Nanobody swaps against a bacterial ACT domain-containing protein

The target, an ACT domain-containing protein from a Gammaproteobacteria bacterium: MVRYLIRLQDLPGTLSDITEAIGDAGGNIVEVSHQRMFSNLSVKDAGLYLTVKTRGASQSQDILQRLMGLSYETTLLQG

The starting nanobody (VHH): QVQLVESGGGLAQAGGSLRLSCAASGRTSSIRVMAWFRQPPGKEREFVAAGNVINGITYYADSVKGRFTISRDNAKNTVYLQMNSLKPEDTAVYYCAALVQRPGSRALFDWYWGQGTQVTVSS

The target's site includes a helical stretch with acidic D17, E20 and D24, another running from D62 through Q65, R66, M68 and G69 to L70, and the loop and strand from S71 to T74. Residues are numbered sequentially along each chain, not by an antibody scheme. Every structure and outcome here is computed, not measured. Each round alters the running best, initially the starting nanobody, and is compared with it.

Round 1. The nanobody's A107, in CDR3, rests against target D17 and E20. What does A107->Y do?

Result: The swap is expected to reduce affinity sharply. No reliable bound arrangement emerges, so the cause is uncertain, though the ring may not fit in this setting.

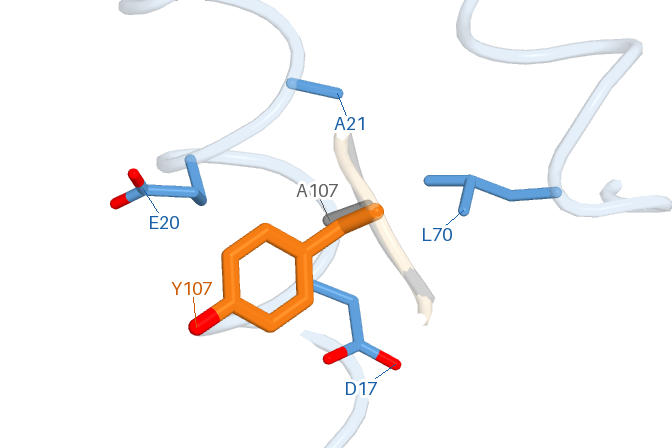
A107->Y near target D17, E20, A21 and L70, with the old side chain gray, the new one orange and target residues blue. Dashes in these pictures mark polar contacts in a single prediction; the text goes by what most predictions agree on, which may be fewer bonds.

Round 2. In CDR2, N52 hydrogen-bonds to the backbone of target M68. How does N52->A fare?

Result: It is expected to enhance affinity and becomes the running best. A52 and nanobody V33 now lie against M68, and nanobody N55 bonds to the backbone of target S71, although nanobody Y59 loses its bond to target T74. The smaller side chain probably lets the loop settle differently.

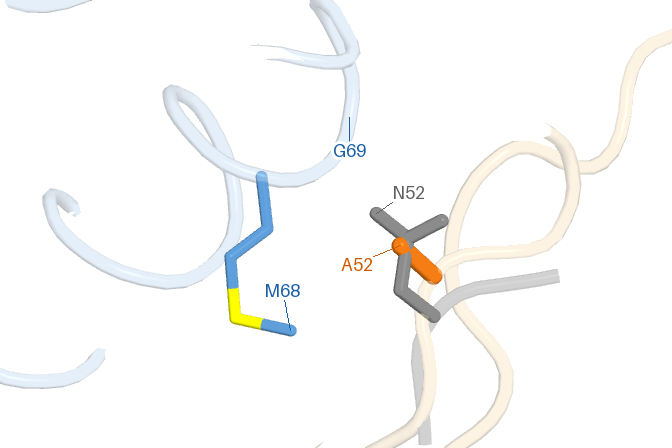
N52->A beside target M68 and G69.

Round 3. CDR3's F109 covers target R66, G69 and L70, while its backbone bonds to D24 and R66. What follows from F109->T?

Result: Predicted affinity falls. T109 keeps only the backbone bond to R66, suggesting that threonine is too short and polar to cover this patch.

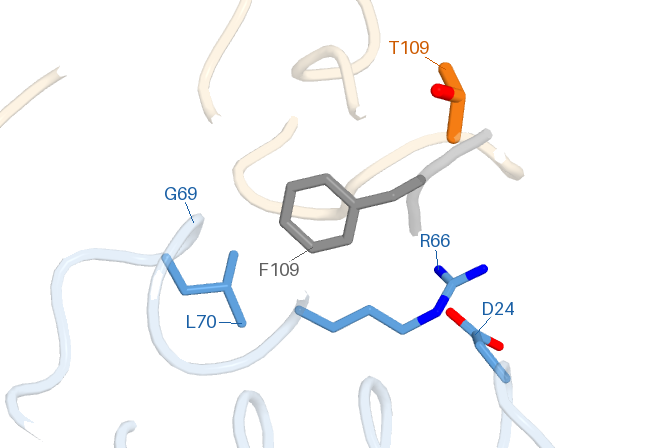
F109->T with target D24, R66, G69 and L70.

Round 4. L99, in CDR3, leans on target Q65 and R66. What is the effect of L99->V?

Result: This is expected to reduce affinity. V99 only grazes Q65, and nanobody F109 loses its backbone bond to R66. Valine seems to lack the reach.

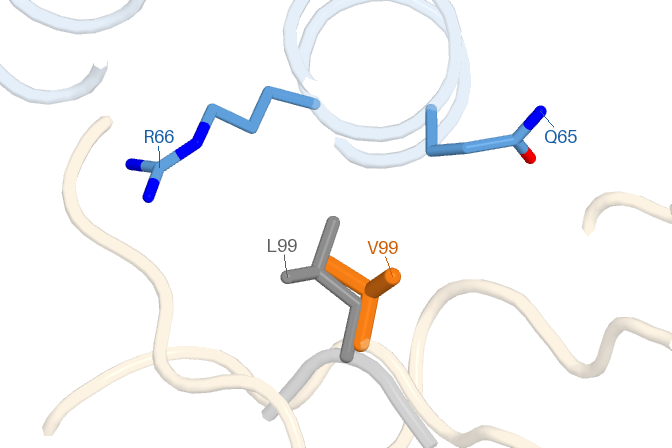
L99->V beside target Q65 and R66.

Round 5. With L99 still against target Q65 and R66, what about L99->E?

Result: A large loss of affinity is expected, and the complex cannot be modelled with confidence. Glutamate might seem a partner for R66, but partly burying a charge near acidic target D62 may cost too much.

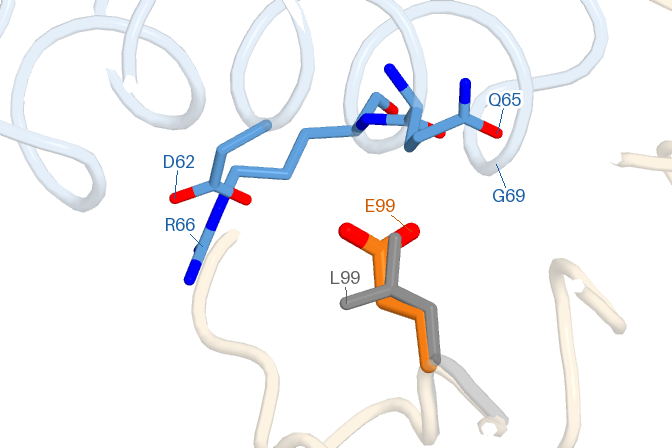
L99->E laid onto the earlier design's pose, with target D62, Q65, R66 and G69.

Round 6. In CDR2, I54 brushes target S71 and Y59 touches L64 and M68, while CDR3's A107 meets D17 and E20. How do I54->L, Y59->W and A107->Y fare together?

Result: Predicted affinity is about unchanged, and the running best stays. The nanobody shifts, with L54 still skimming S71 and W59 touching M68 and bonding to the T74 backbone. Y107 bonds to D17, E20 and, through its backbone, R66, and reaches A21 and L70. Tyrosine can therefore fit in this context, but lost contacts with target Q61 and elsewhere may offset the gains.

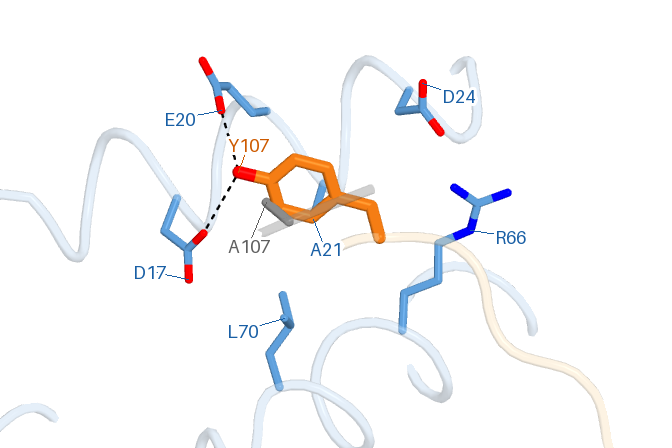
A107->Y among target D17, E20, A21, D24, R66 and L70.

Round 7. F109 lies across target R66, G69 and L70. What happens with F109->G?

Result: Affinity is expected to drop steeply. G109 retains just the backbone bond to R66. Nanobody L108 takes up the vacated patch but leaves target E20, apparently a poor trade.

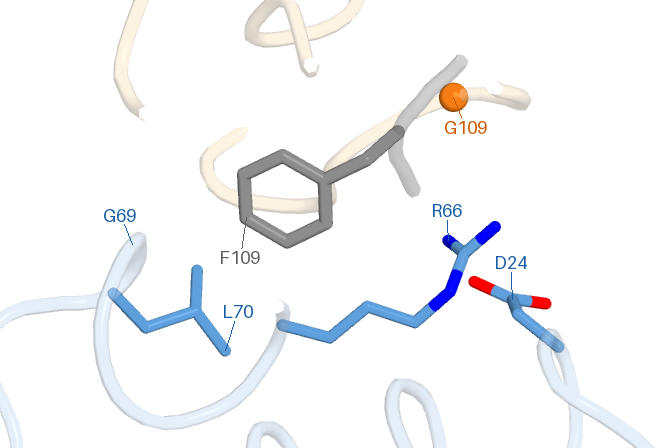
F109->G with target D24, R66, G69 and L70.

Round 8. At that same contact with target R66, G69 and L70, what does F109->L do?

Result: Little change in affinity is expected, and phenylalanine stays. L109 loses L70 but still covers R66 and G69, so a sizeable hydrophobic side chain seems to matter more than aromaticity.

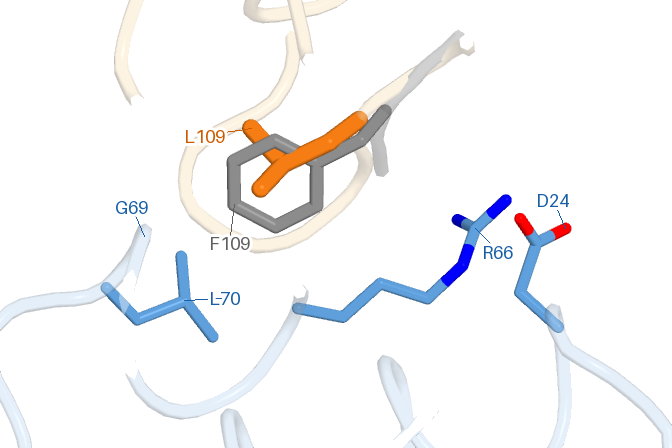
F109->L with target D24, R66, G69 and L70.

Round 9. Nanobody Y59 touches target L64 and M68, A107 meets D17 and E20, and CDR3's L108 rests on E20 and D24. What comes of combining Y59->W, A107->Y and L108->R?

Result: The trio is expected to enhance affinity and becomes the running best. In a shifted pose, W59 and Y107 sit much as in round 6, and nanobody W111 bonds to target Q65. R108 forms a salt bridge with D24, despite the like charge of target R66 nearby. That bridge plausibly helps, but round 6 also differs at position 54, so no single swap earns the credit.

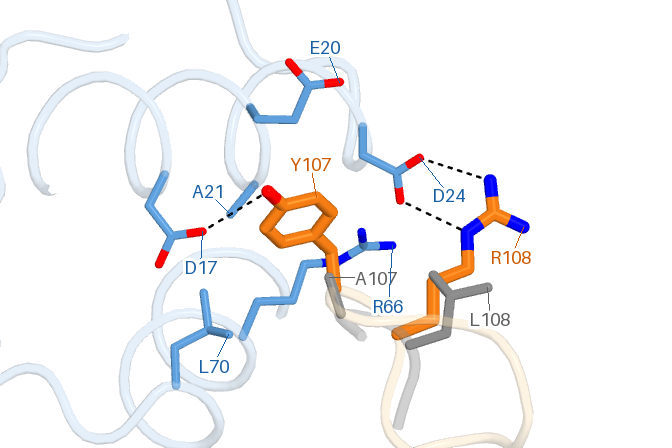
A107->Y and L108->R, with the old binder laid onto the new pose, near target D17, E20, A21, D24, R66 and L70.

Round 10. Nanobody L99 now touches only target Q65. How does L99->V fare here?

Result: The swap is expected to reduce affinity greatly, and no dependable pose is found. As in round 4, valine may be too short.

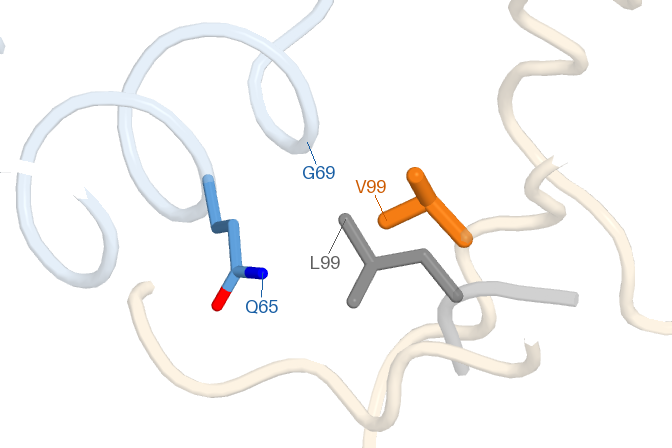
L99->V near target Q65 and G69.

Round 11. Nanobody W59 presses against target M68 and bonds to the T74 backbone. What does W59->H do?

Result: Lower affinity is expected. H59 gives up both interactions and touches L64 instead, probably because its smaller ring cannot span M68 and the strand.

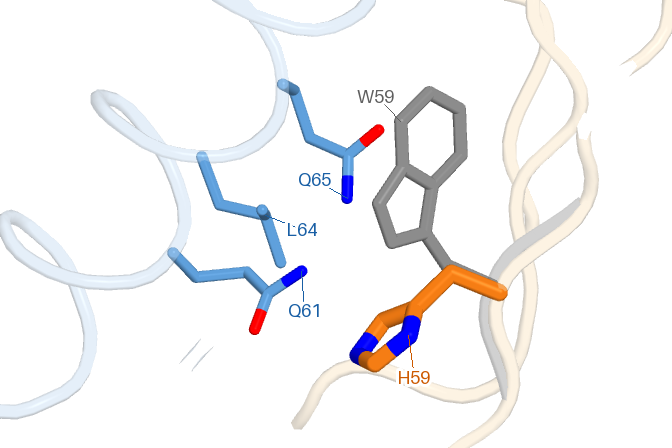
W59->H, with the old binder laid onto the new pose, near target Q61, L64 and Q65.

Round 12. In CDR3, L99 touches target Q65, Y107 spans D17, E20, A21, R66 and L70, and F109 covers R66, G69 and L70. What about L99->W, Y107->V and F109->I together?

Result: Predicted affinity plunges. With three swaps at once and no trustworthy structure, the loss cannot be pinned on any one.

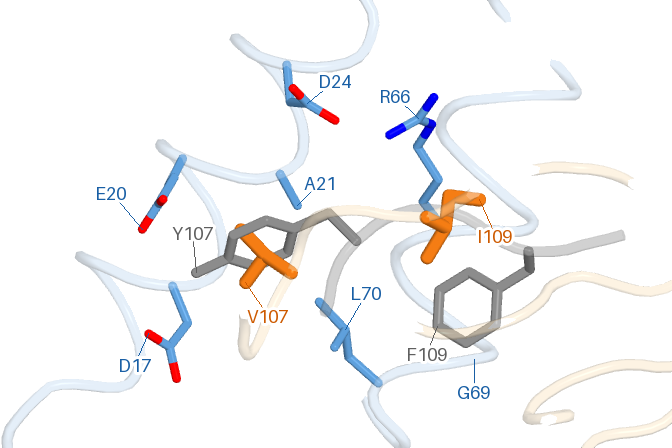
Y107->V and F109->I with target D17, E20, A21, D24, R66, G69 and L70.

Round 13. CDR3's W111 lies against target Q65 and hydrogen-bonds to it. What follows from W111->S?

Result: This is expected to reduce affinity markedly. S111 makes no lasting contact, the nanobody shifts, and CDR2 loses its hold on target S71. The large ring probably helps set the whole binding orientation.

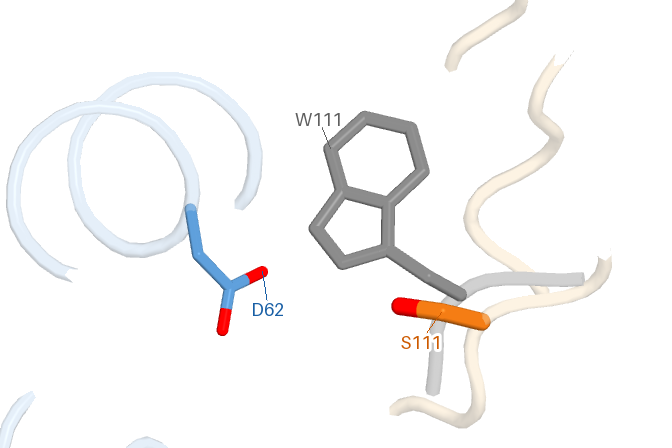
W111->S, with the old binder laid onto the new pose, near target D62.

Round 14. Nanobody Y107 bonds to target D17 and the R66 region while touching E20, A21 and L70. What is the effect of Y107->R?

Result: A steep fall in affinity is predicted, with no convincing complex. Despite the nearby acids, a third consecutive arginine, between nanobody R106 and R108, may crowd the loop or poorly replace the ring.

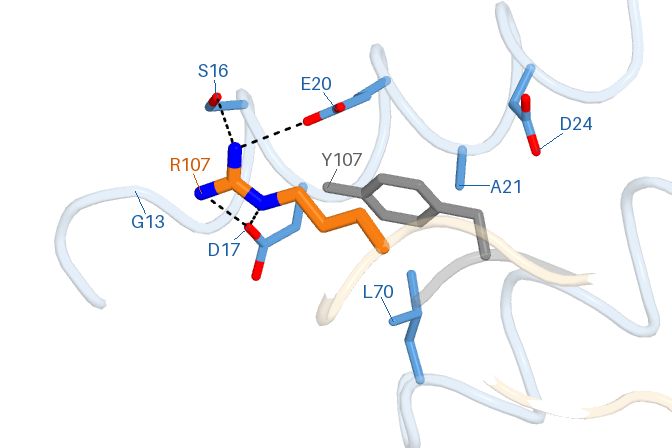
Y107->R near target G13, S16, D17, E20, A21, D24 and L70.

Round 15. Nanobody F109 still covers target R66, G69 and L70. How does F109->A fare?

Result: Much weaker binding is expected. The pose shifts, and A109 bonds through its backbone to D24 and R66 but leaves the patch uncovered. Backbone bonds apparently cannot replace hydrophobic bulk.

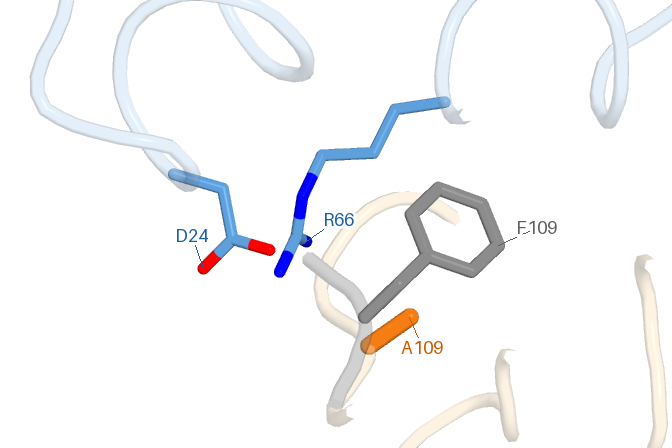
F109->A, with the old binder laid onto the new pose, beside target D24 and R66.

Round 16. Nanobody Y107 reaches from target D17 and E20 to A21, R66 and L70. What does Y107->T do?

Result: It is expected to reduce affinity. T107 touches D17 and bonds to E20 but loses A21, R66 and L70, suggesting that this pose benefits from a residue bridging both helices.

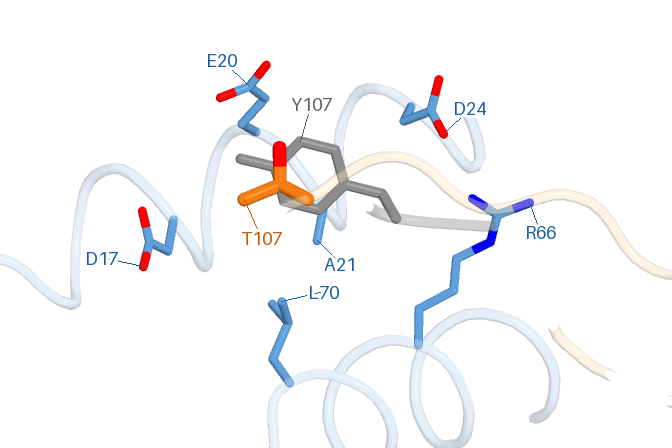
Y107->T among target D17, E20, A21, D24, R66 and L70.

Round 17. Nanobody W59 meets target M68 and T74, Y107 bridges the helices, and R108 pairs with D24. What comes of W59->Y, Y107->R and R108->L?

Result: Together they are expected to reduce affinity substantially. Y59 loses the T74 bond and L108 merely touches D24, while R107 forms salt bridges with D17, E20 and D24. The contacts do not fully explain so large a loss. The variant amounts to the round 2 design with arginine at 107, so charge pairing alone seems insufficient there.

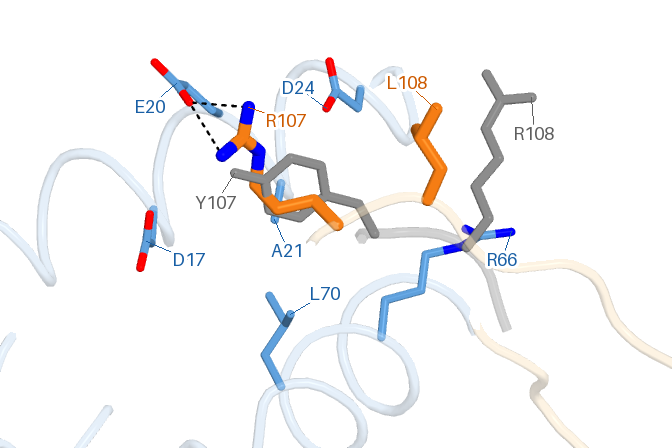
Y107->R and R108->L among target D17, E20, A21, D24, R66 and L70.

Round 18. Nanobody L99 contacts only target Q65. What happens with L99->Y?

Result: The swap is expected to enhance affinity and becomes the running best. Y99 lies along Q65, R66 and G69 and hydrogen-bonds to the R66 backbone. It probably supplies the reach valine lacks, with a polar tip but without glutamate's charge.

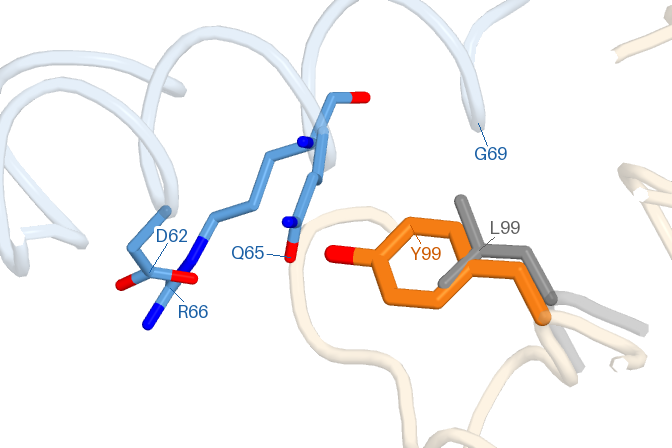
L99->Y beside target D62, Q65, R66 and G69.

The best design overall carries N52->A, Y59->W, L99->Y, A107->Y and L108->R. Its interface is modelled with confidence, and its predicted affinity is far above that of the start.

Its sequence: QVQLVESGGGLAQAGGSLRLSCAASGRTSSIRVMAWFRQPPGKEREFVAAGAVINGITWYADSVKGRFTISRDNAKNTVYLQMNSLKPEDTAVYYCAAYVQRPGSRYRFDWYWGQGTQVTVSS

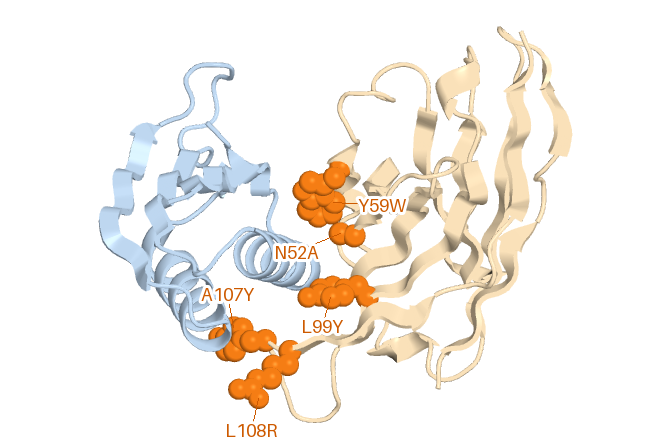
The final complex, with the target pale blue, the binder pale orange and side chains that differ from the start as orange spheres.

The predictions favor broad, uncharged nanobody side chains over the target's Q65 to L70 stretch: tyrosine at 99, tryptophan at 111, and phenylalanine at 109, where leucine does about as well in the one setting tried. In CDR2 they favor a small alanine at 52 and a tryptophan at 59 that reaches target M68 and the T74 backbone. At the acidic helix, the favored design pairs nanobody R106 and R108 with target D17 and D24, while Y107 bridges to L70. That tyrosine depends on context, faring badly alone in the starting design and well alongside A52, W59 and R108.

The predictions argue against small side chains at 109 or 111, valine or glutamate at 99, histidine at 59, and threonine or arginine in place of Y107, however inviting the neighbouring acids look.